# Heavy-chain substitutions in an antibody against an epimerase/dehydratase

The target is an NAD-dependent epimerase/dehydratase family protein from Oscillatoriales, possibly just one domain of it. The site spans strands, neighbouring loops and a helical stretch, with both greasy and charged side chains.

Target sequence: MKAFVTGANGFTGSNLVKAIQQQGYLVKGLVRKSSNLSRLANCDLELVYADLTNRQVLQEGMADVDTVDLLQK

The binder is an antibody Fv, numbered sequentially along each chain.

Starting heavy and light chains: VH: QVQLKQSGAELMKPGASVKISCKATGYTFTGYYMEWVKQRPGHGLEWIGEIFPGDGDTNYNEKFKGKATLTADTSSNTAYMQLSSLTSEDSAVYYCARNRQLLTGGHIYSLLEFWGQGTSVTVSS VL: DIQLTQSPASLSASVGETVTITCRASGNIGIGLAWYQQKQGKSPQLLVYNANKLADGVPSRFSGSGSGTQYSLKINSLQPEDFGNYYCQHTEGLPLTFGGGTKLELK

Modelled complex:
Amino acid sequence: MKAFVTGANGFTGSNLVKAIQQQGYLVKGLVRKSSNLSRLANCDLELVYADLTNRQVLQEGMADVDTVDLLQK
Amino acid sequence: QVQLKQSGAELMKPGASVKISCKATGYTFTGYYMEWVKQRPGHGLEWIGEIFPGDGDTNYNEKFKGKATLTADTSSNTAYMQLSSLTSEDSAVYYCARNRQLLTGGHIYSLLEFWGQGTSVTVSS
Amino acid sequence: DIQLTQSPASLSASVGETVTITCRASGNIGIGLAWYQQKQGKSPQLLVYNANKLADGVPSRFSGSGSGTQYSLKINSLQPEDFGNYYCQHTEGLPLTFGGGTKLELK
Repeated sequence: MKAFVTGANGFTGSNLVKAIQQQGYLVKGLVRKSSNLSRLANCDLELVYADLTNRQVLQEGMADVDTVDLLQK
Repeated sequence: QVQLKQSGAELMKPGASVKISCKATGYTFTGYYMEWVKQRPGHGLEWIGEIFPGDGDTNYNEKFKGKATLTADTSSNTAYMQLSSLTSEDSAVYYCARNRQLLTGGHIYSLLEFWGQGTSVTVSS
Repeated sequence: DIQLTQSPASLSASVGETVTITCRASGNIGIGLAWYQQKQGKSPQLLVYNANKLADGVPSRFSGSGSGTQYSLKINSLQPEDFGNYYCQHTEGLPLTFGGGTKLELK
């Protein structure tokens, strides 16, 4: 019931968050601290701050979720 | 499991400085804001400020600018708060708490879900 | 800055009673309100977030309600472990602000 989505604030990521959320998943979205979150305005999610090269944040974000989507760019 | 372990109680003289530590385990220290909260008997809870350990950025409550200084050491996963020029008004229990940020309806809400055990600071008269 | 006014400041009740604590905000805060419980000598624990959502592990006898500027925490069928202090918090933006607290005591 939990999903981890990298690049959640991007075009592809935000649309994936919307689709997964509509299926009843709780979403963790990986974004940078400086990210523009406007594409997520109609989404509900926990924000996790790091870039994709931070292996520890990725490992911890993936550890307690049922589905992982690792988006590059 | 998320745990925040704070340093022990401090008995201080007026005019001194004290540095309180908050060691984080069970989560990525650099990925979440750390909040600091003051609790004084009869005054409830007051937000002091926050630090993002990932880049060292800080935000302070205006009341505590010049009083509190927040730092973080990513090699030891430890956040610090230094209190300067201590007076009896600084006698309190001080907490660190991890900020879990939720985006809901385009707004970001801060949840203080995990708290340290508190550090008592007593400034003698 | 948002100021939160809790009432009552203290409250005595018996086990099994239902109690309600209120929190009034100085401006519209929508769902940006949380409730914390603090037992004697312990750190605060999150009870309710986003005005009416129970935190994980919180018994269903707790419920939050309200919107705009008026918020309530209700405790049905009070248990011995529910006595302590309760704080509301404005959760959106900075500074984070807390209500003055409500002390719930065994009658």

All structures and binding effects here are computed, not measured.

## Heavy Ala28 and Ile31

What happens with alanine in place of heavy Thr28 and isoleucine in place of Gly31? Predicted binding is improved, and both substitutions are carried forward.

In CDR-H1, Ala28 gives up threonine's contact with target Val57 and its hydrogen bonds to Glu60, though it rests against that glutamate. Where glycine only grazed target Tyr49, Ile31 lies against Val48 and Tyr49 and pairs backbones with the tyrosine. Heavy Tyr32 and Tyr33 gain contacts too. Covering this greasy strand probably helps, although neither substitution is tested alone.

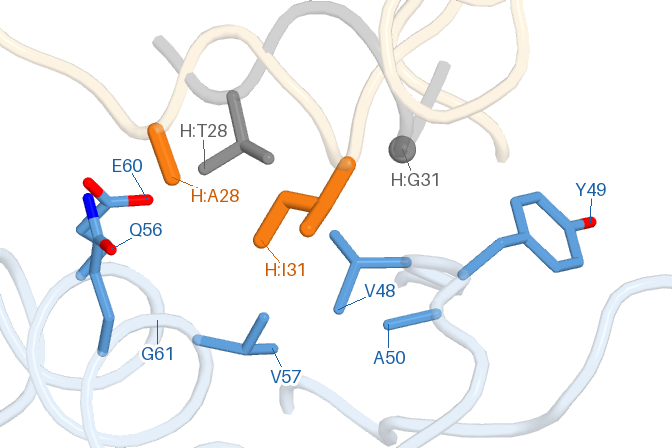
Heavy Ala28 and Ile31 near target Val48, Tyr49 and Glu60, with old side chains gray, new ones orange and target residues blue. Here and below, any dashes link polar atoms that lie close in one sampled model; only those that persist from model to model count as bonds in the text.

## Heavy Val30, Met52 and Tyr103

How does the design fare with valine in place of heavy Thr30, methionine in place of Phe52 and tyrosine in place of Leu103? Predicted binding is reduced.

Val30 reaches target Val57, and Tyr103, in CDR-H3, adds Leu37 and Ala41 to leucine's contacts with Leu40, Leu45 and Leu47. However, Met52 in CDR-H2 loses phenylalanine's contact with target Lys33, and heavy Ile31 no longer nestles against Tyr49. These losses may outweigh the gains.

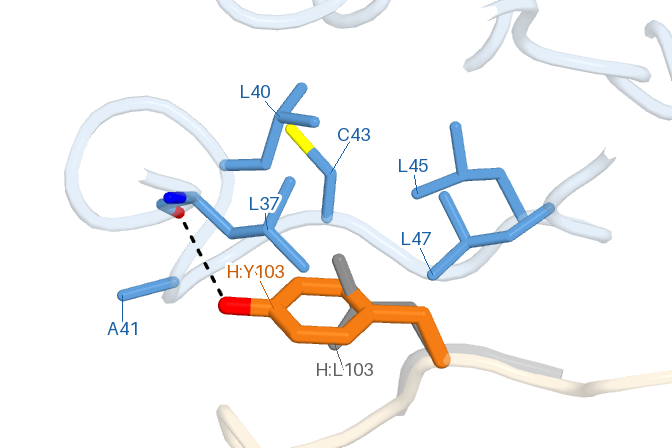
Heavy Tyr103 among target Leu37, Leu40, Leu45 and Leu47.

## Heavy Ile32, Asn100 and Met101

What follows from isoleucine in place of heavy Tyr32, asparagine in place of Arg100 and methionine in place of Gln101? Predicted binding is sharply reduced, and no reliable pose emerges.

The original residues supply hydrogen bonds to target Lys28, Glu46 and Tyr49, plus a salt bridge to Glu46. Removing so much polar pairing together may leave the loops unanchored.

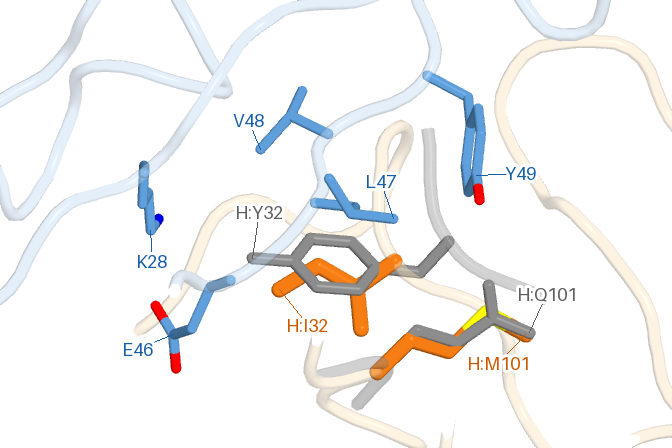
Heavy Ile32 and Met101 with target Lys28, Glu46 and Tyr49.

## Heavy Leu31, Asn55 and Asn100

What about leucine in place of heavy Ile31, and asparagine in place of both Asp55 and Arg100? The result is greatly reduced predicted binding.

Leu31 keeps the backbone bond to target Tyr49 while lying against Val48, Ala50 and Val57. The neutral asparagines forfeit two salt bridges, heavy Asp55 to target Lys33 and heavy Arg100 to target Glu46, which is the likelier cost.

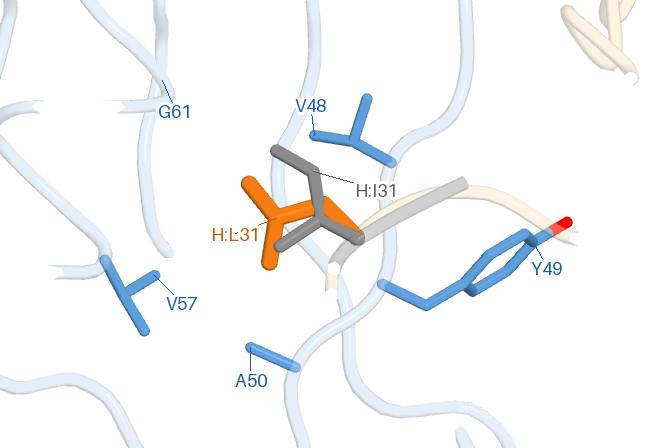
Heavy Leu31 beside target Val48, Tyr49, Ala50 and Val57.

## Heavy Lys101

What does lysine in place of heavy Gln101 do alone? It reduces predicted binding.

Lysine keeps the backbone pairing with target Leu47 and still leans on Tyr49, but lacks glutamine's hydrogen bond to that tyrosine. The bond seems useful in this setting.

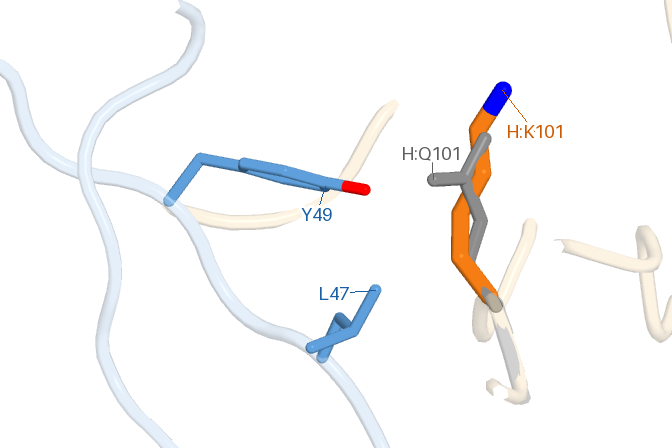
Heavy Lys101 beside target Leu47 and Tyr49.

## Heavy Glu55, Asn57 and Phe105

What comes of glutamate in place of heavy Asp55, asparagine in place of Asp57 and phenylalanine in place of Gly105? Predicted binding is much reduced, with no trustworthy placement of the antibody.

Both aspartates pair with target Lys33 beforehand, while Gly105 skims the loop from Ala41 to Asp44. A lost charge or a crowding ring could be responsible.

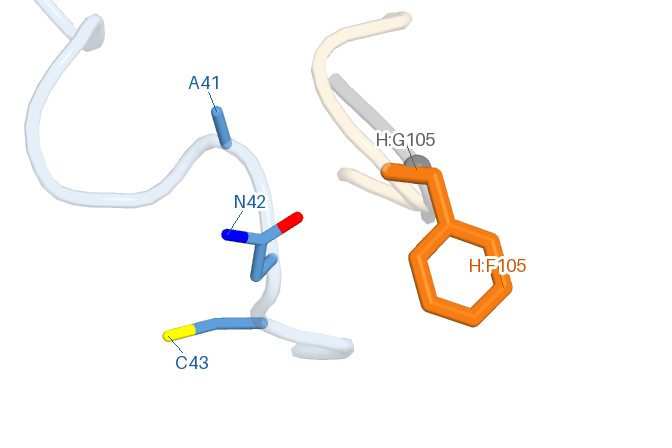
Heavy Phe105 near target Ala41, Asn42 and Cys43.

## Heavy Glu55, Val102 and Trp103

And glutamate in place of heavy Asp55, valine in place of Leu102 and tryptophan in place of Leu103? Predicted binding is essentially unchanged, so the best design so far stands.

Glu55 preserves the salt bridge to target Lys33. The larger Trp103 adds contact with Leu37 and a hydrogen bond to the Leu40 backbone. Meanwhile, Val102 largely withdraws from target Glu46, and heavy Gly106 loses its backbone bond to Ala41. Gains and losses may cancel.

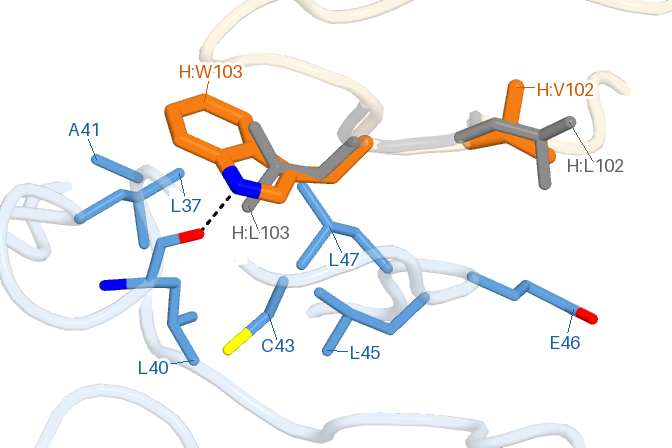
Heavy Val102 and Trp103 with target Leu37, Leu40, Glu46 and Leu47.

## Heavy Ser105

Does serine in place of heavy Gly105 matter? It leaves predicted binding about the same and is not kept.

Where glycine brushed the target loop, serine makes a backbone hydrogen bond to Asp44. A small polar residue fits, but the bond brings no evident benefit.

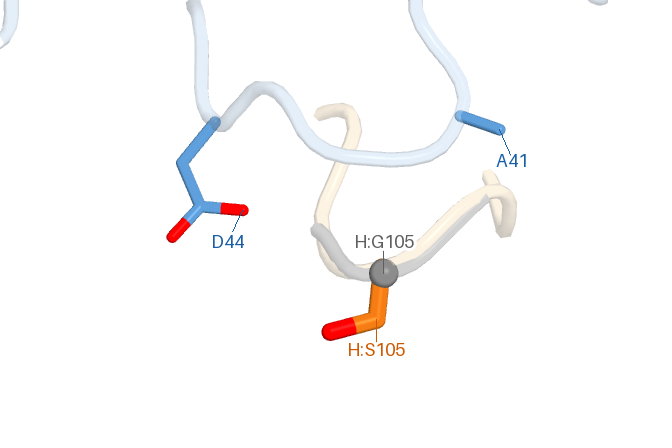
Heavy Ser105 near target Ala41 and Asp44.

## Heavy Lys28, Asn33 and Ile52

What is the effect of lysine in place of heavy Ala28, asparagine in place of Tyr33 and isoleucine in place of Phe52? Predicted binding is severely reduced, and the pose is uncertain.

Lysine might be expected to suit nearby target Glu60. The other substitutions, though, remove two rings that press on target Tyr49, plausibly an important aromatic cluster.

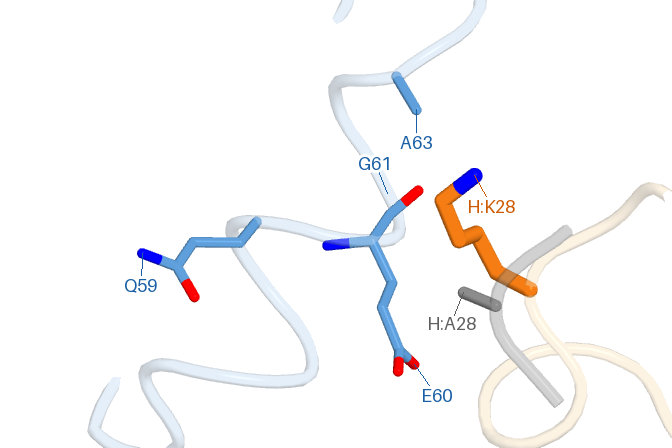
Heavy Lys28 near target Gln59, Glu60 and Ala63.

## Heavy Ala31, Arg103 and Gln105

How do alanine in place of heavy Ile31, arginine in place of Leu103 and glutamine in place of Gly105 perform? Together they reduce predicted binding greatly.

Ala31 hardly reaches target Val48 and Tyr49 and loses the backbone pairing, while heavy Tyr32 loses its bonds to Lys28 and Glu46. Arg103 bonds to the backbones of target Leu37 and Leu40, and Gln105 makes a backbone bond to Asp44. These probably cannot offset a loosened CDR-H1 and a charge placed among leucines.

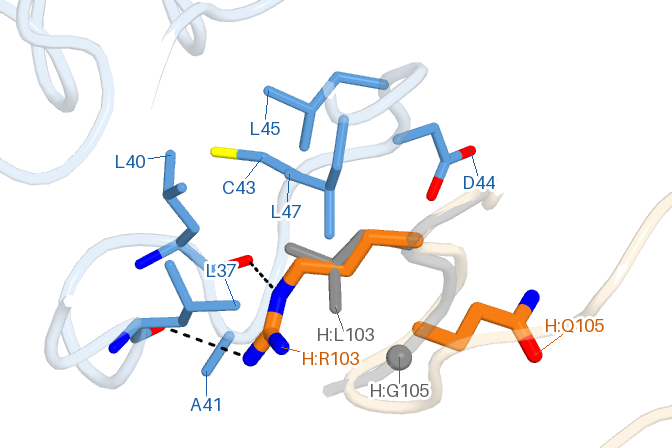
Heavy Arg103 and Gln105 with target Leu37, Leu40, Asp44 and Leu47.

## Heavy Trp30, Leu52 and Asp108

What results from tryptophan in place of heavy Thr30, leucine in place of Phe52 and aspartate in place of Ile108? Predicted binding is strongly reduced, without a dependable pose.

Trp30 adds bulk where threonine only grazes target Tyr49, Leu52 removes the ring against Lys33 and Tyr49, and Asp108 puts charge where isoleucine meets greasy Leu47. Any could contribute.

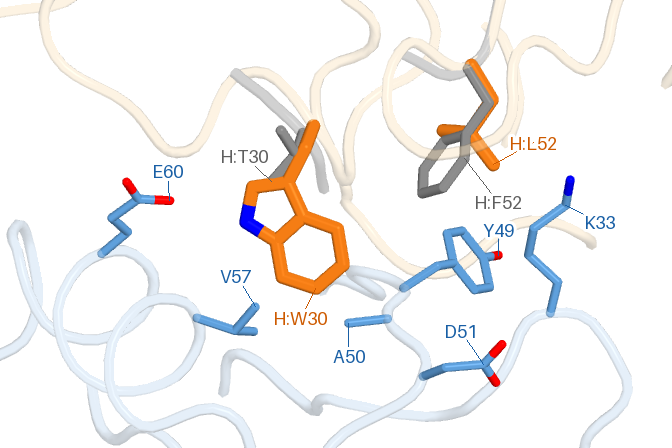
Heavy Trp30 and Leu52, laid onto the earlier design's pose, near target Lys33, Tyr49 and Val57.

## Heavy Lys101, Trp103 and Asp111

What happens with lysine in place of heavy Gln101, tryptophan in place of Leu103 and aspartate in place of Leu111? Predicted binding is improved, and all three join the best design so far.

Trp103 again spreads across target Leu37, Leu40, Leu45 and Leu47 and bonds to the Leu40 backbone, while heavy Thr104 gains a hydrogen bond to Asp44. Lost are the Gln101 bond to target Tyr49, the Arg100 salt bridge and the Gly106 backbone bond. Position 111 has no lasting target contact before or after.

Fuller coverage of the leucines is a plausible reason. Yet Lys101 alone was unfavorable and Trp103 brought no net gain in other company, so the contacts explain this combination only partly.

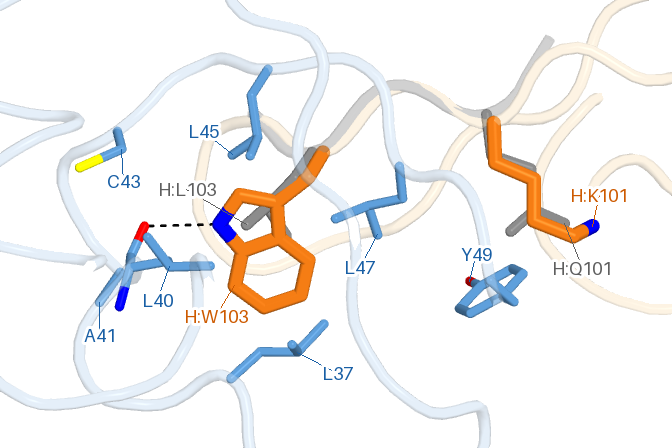
Heavy Lys101 and Trp103 with target Leu37, Leu40, Leu47 and Tyr49.

## Heavy Phe33, Leu100 and Leu103

What about phenylalanine in place of heavy Tyr33, leucine in place of Arg100 and leucine in place of Trp103? Predicted binding is reduced by a wide margin.

Phe33 still meets target Tyr49, and Leu100 still meets Glu46, though without a complementary charge. Leu103 gives up target Leu37 and the bond to Leu40. Heavy Thr104 releases Asp44, while Gly105 and Gly106 regain backbone bonds. The smaller anchor and missing charge may both matter.

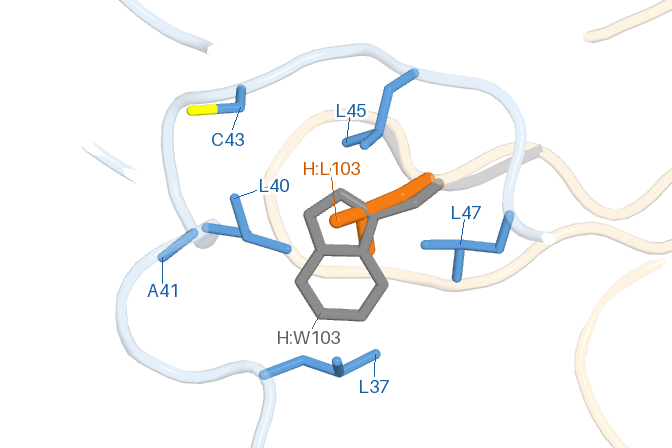
Heavy Leu103 among target Leu37, Leu40, Leu45 and Leu47.

## Heavy Met106

What does methionine in place of heavy Gly106 do? This single substitution greatly reduces predicted binding.

Methionine presses on target Ala41, which glycine merely brushed, and the pose shifts. The loop probably needs glycine's small size or backbone freedom.

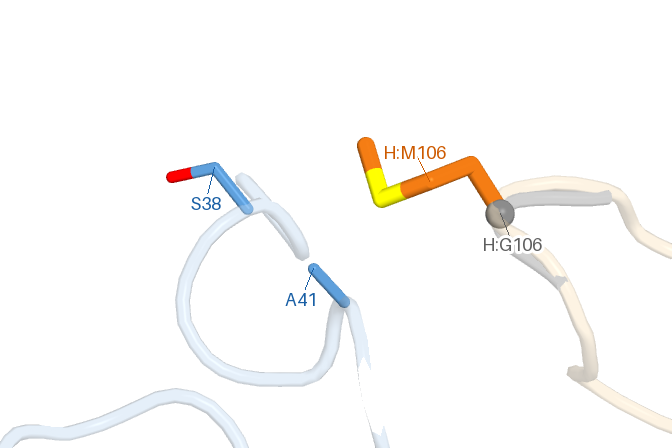
Heavy Met106 near target Ser38 and Ala41.

## Heavy Thr27

How does threonine in place of heavy Tyr27 fare? Predicted binding is improved, and the substitution is kept.

Tyrosine scarcely reached target Glu60, whereas threonine settles against Ala63. Heavy Phe29 and Thr30 now make backbone hydrogen bonds to Glu60, and Thr30 adds a side-chain bond. The smaller residue apparently lets CDR-H1 sit better against the helix.

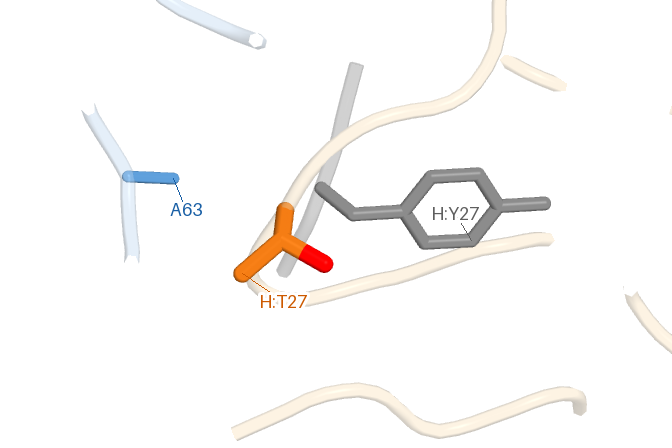
Heavy Thr27 beside target Ala63.

## Heavy Trp27, Asn102 and Tyr106

What follows from tryptophan in place of heavy Thr27, asparagine in place of Leu102 and tyrosine in place of Gly106? Predicted binding is sharply reduced.

Trp27 leaves target Ala63, the bonds from heavy Phe29 and Thr30 to Glu60 disappear, and Asn102 loses leucine's contact with Glu46. Tyr106 meets Ala41 and the pose moves, echoing Met106. Excess bulk is a likely contributor.

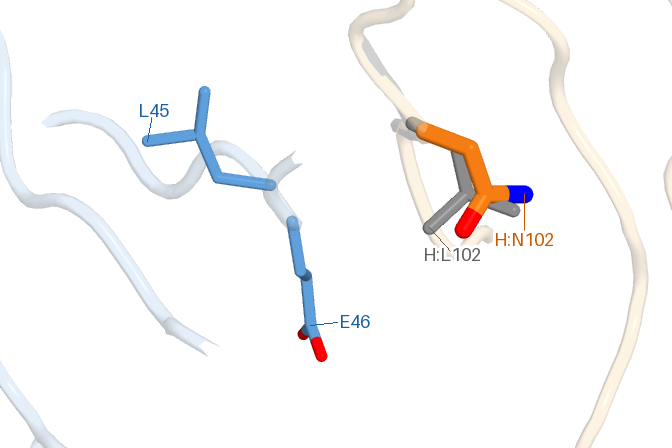
Heavy Asn102 near target Leu45 and Glu46.

## What this target wants

The overall best design carries heavy Thr27, Ala28, Ile31, Lys101, Trp103 and Asp111. Its modelled interface is confident, and predicted binding is greatly improved over the start.

Final heavy and light chains: VH: QVQLKQSGAELMKPGASVKISCKATGTAFTIYYMEWVKQRPGHGLEWIGEIFPGDGDTNYNEKFKGKATLTADTSSNTAYMQLSSLTSEDSAVYYCARNRKLWTGGHIYSDLEFWGQGTSVTVSS VL: DIQLTQSPASLSASVGETVTITCRASGNIGIGLAWYQQKQGKSPQLLVYNANKLADGVPSRFSGSGSGTQYSLKINSLQPEDFGNYYCQHTEGLPLTFGGGTKLELK

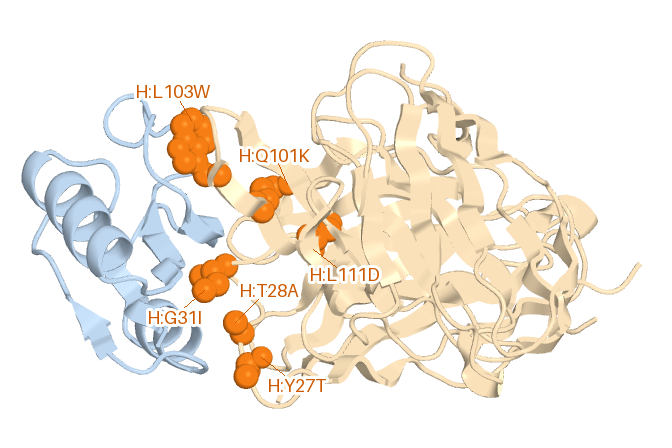
The final complex, target pale blue and binder pale orange, with side chains that differ from the start as orange spheres.

The heavy chain carries the interface. The predictions favor backbone pairing from heavy positions 31, 101 and 103 to target Tyr49, Leu47 and Leu45. Around that pairing they favor a branched hydrophobic residue at 31, aromatic rings at 33 and 52 against target Tyr49, and a large hydrophobic residue at 103 among the leucines, supported by Ile108.

At the edges, they favor acids at heavy 55 and 57 for target Lys33, Tyr32 and Arg100 beside target Glu46, and a compact residue at 27 so that CDR-H1 can bond to Glu60. Many of these preferences rest on grouped substitutions and remain tentative.

The clearest thing to avoid is bulk at heavy 106. The predictions also disfavor large rings at 27, shrinking 31 and stripping several polar partners at once.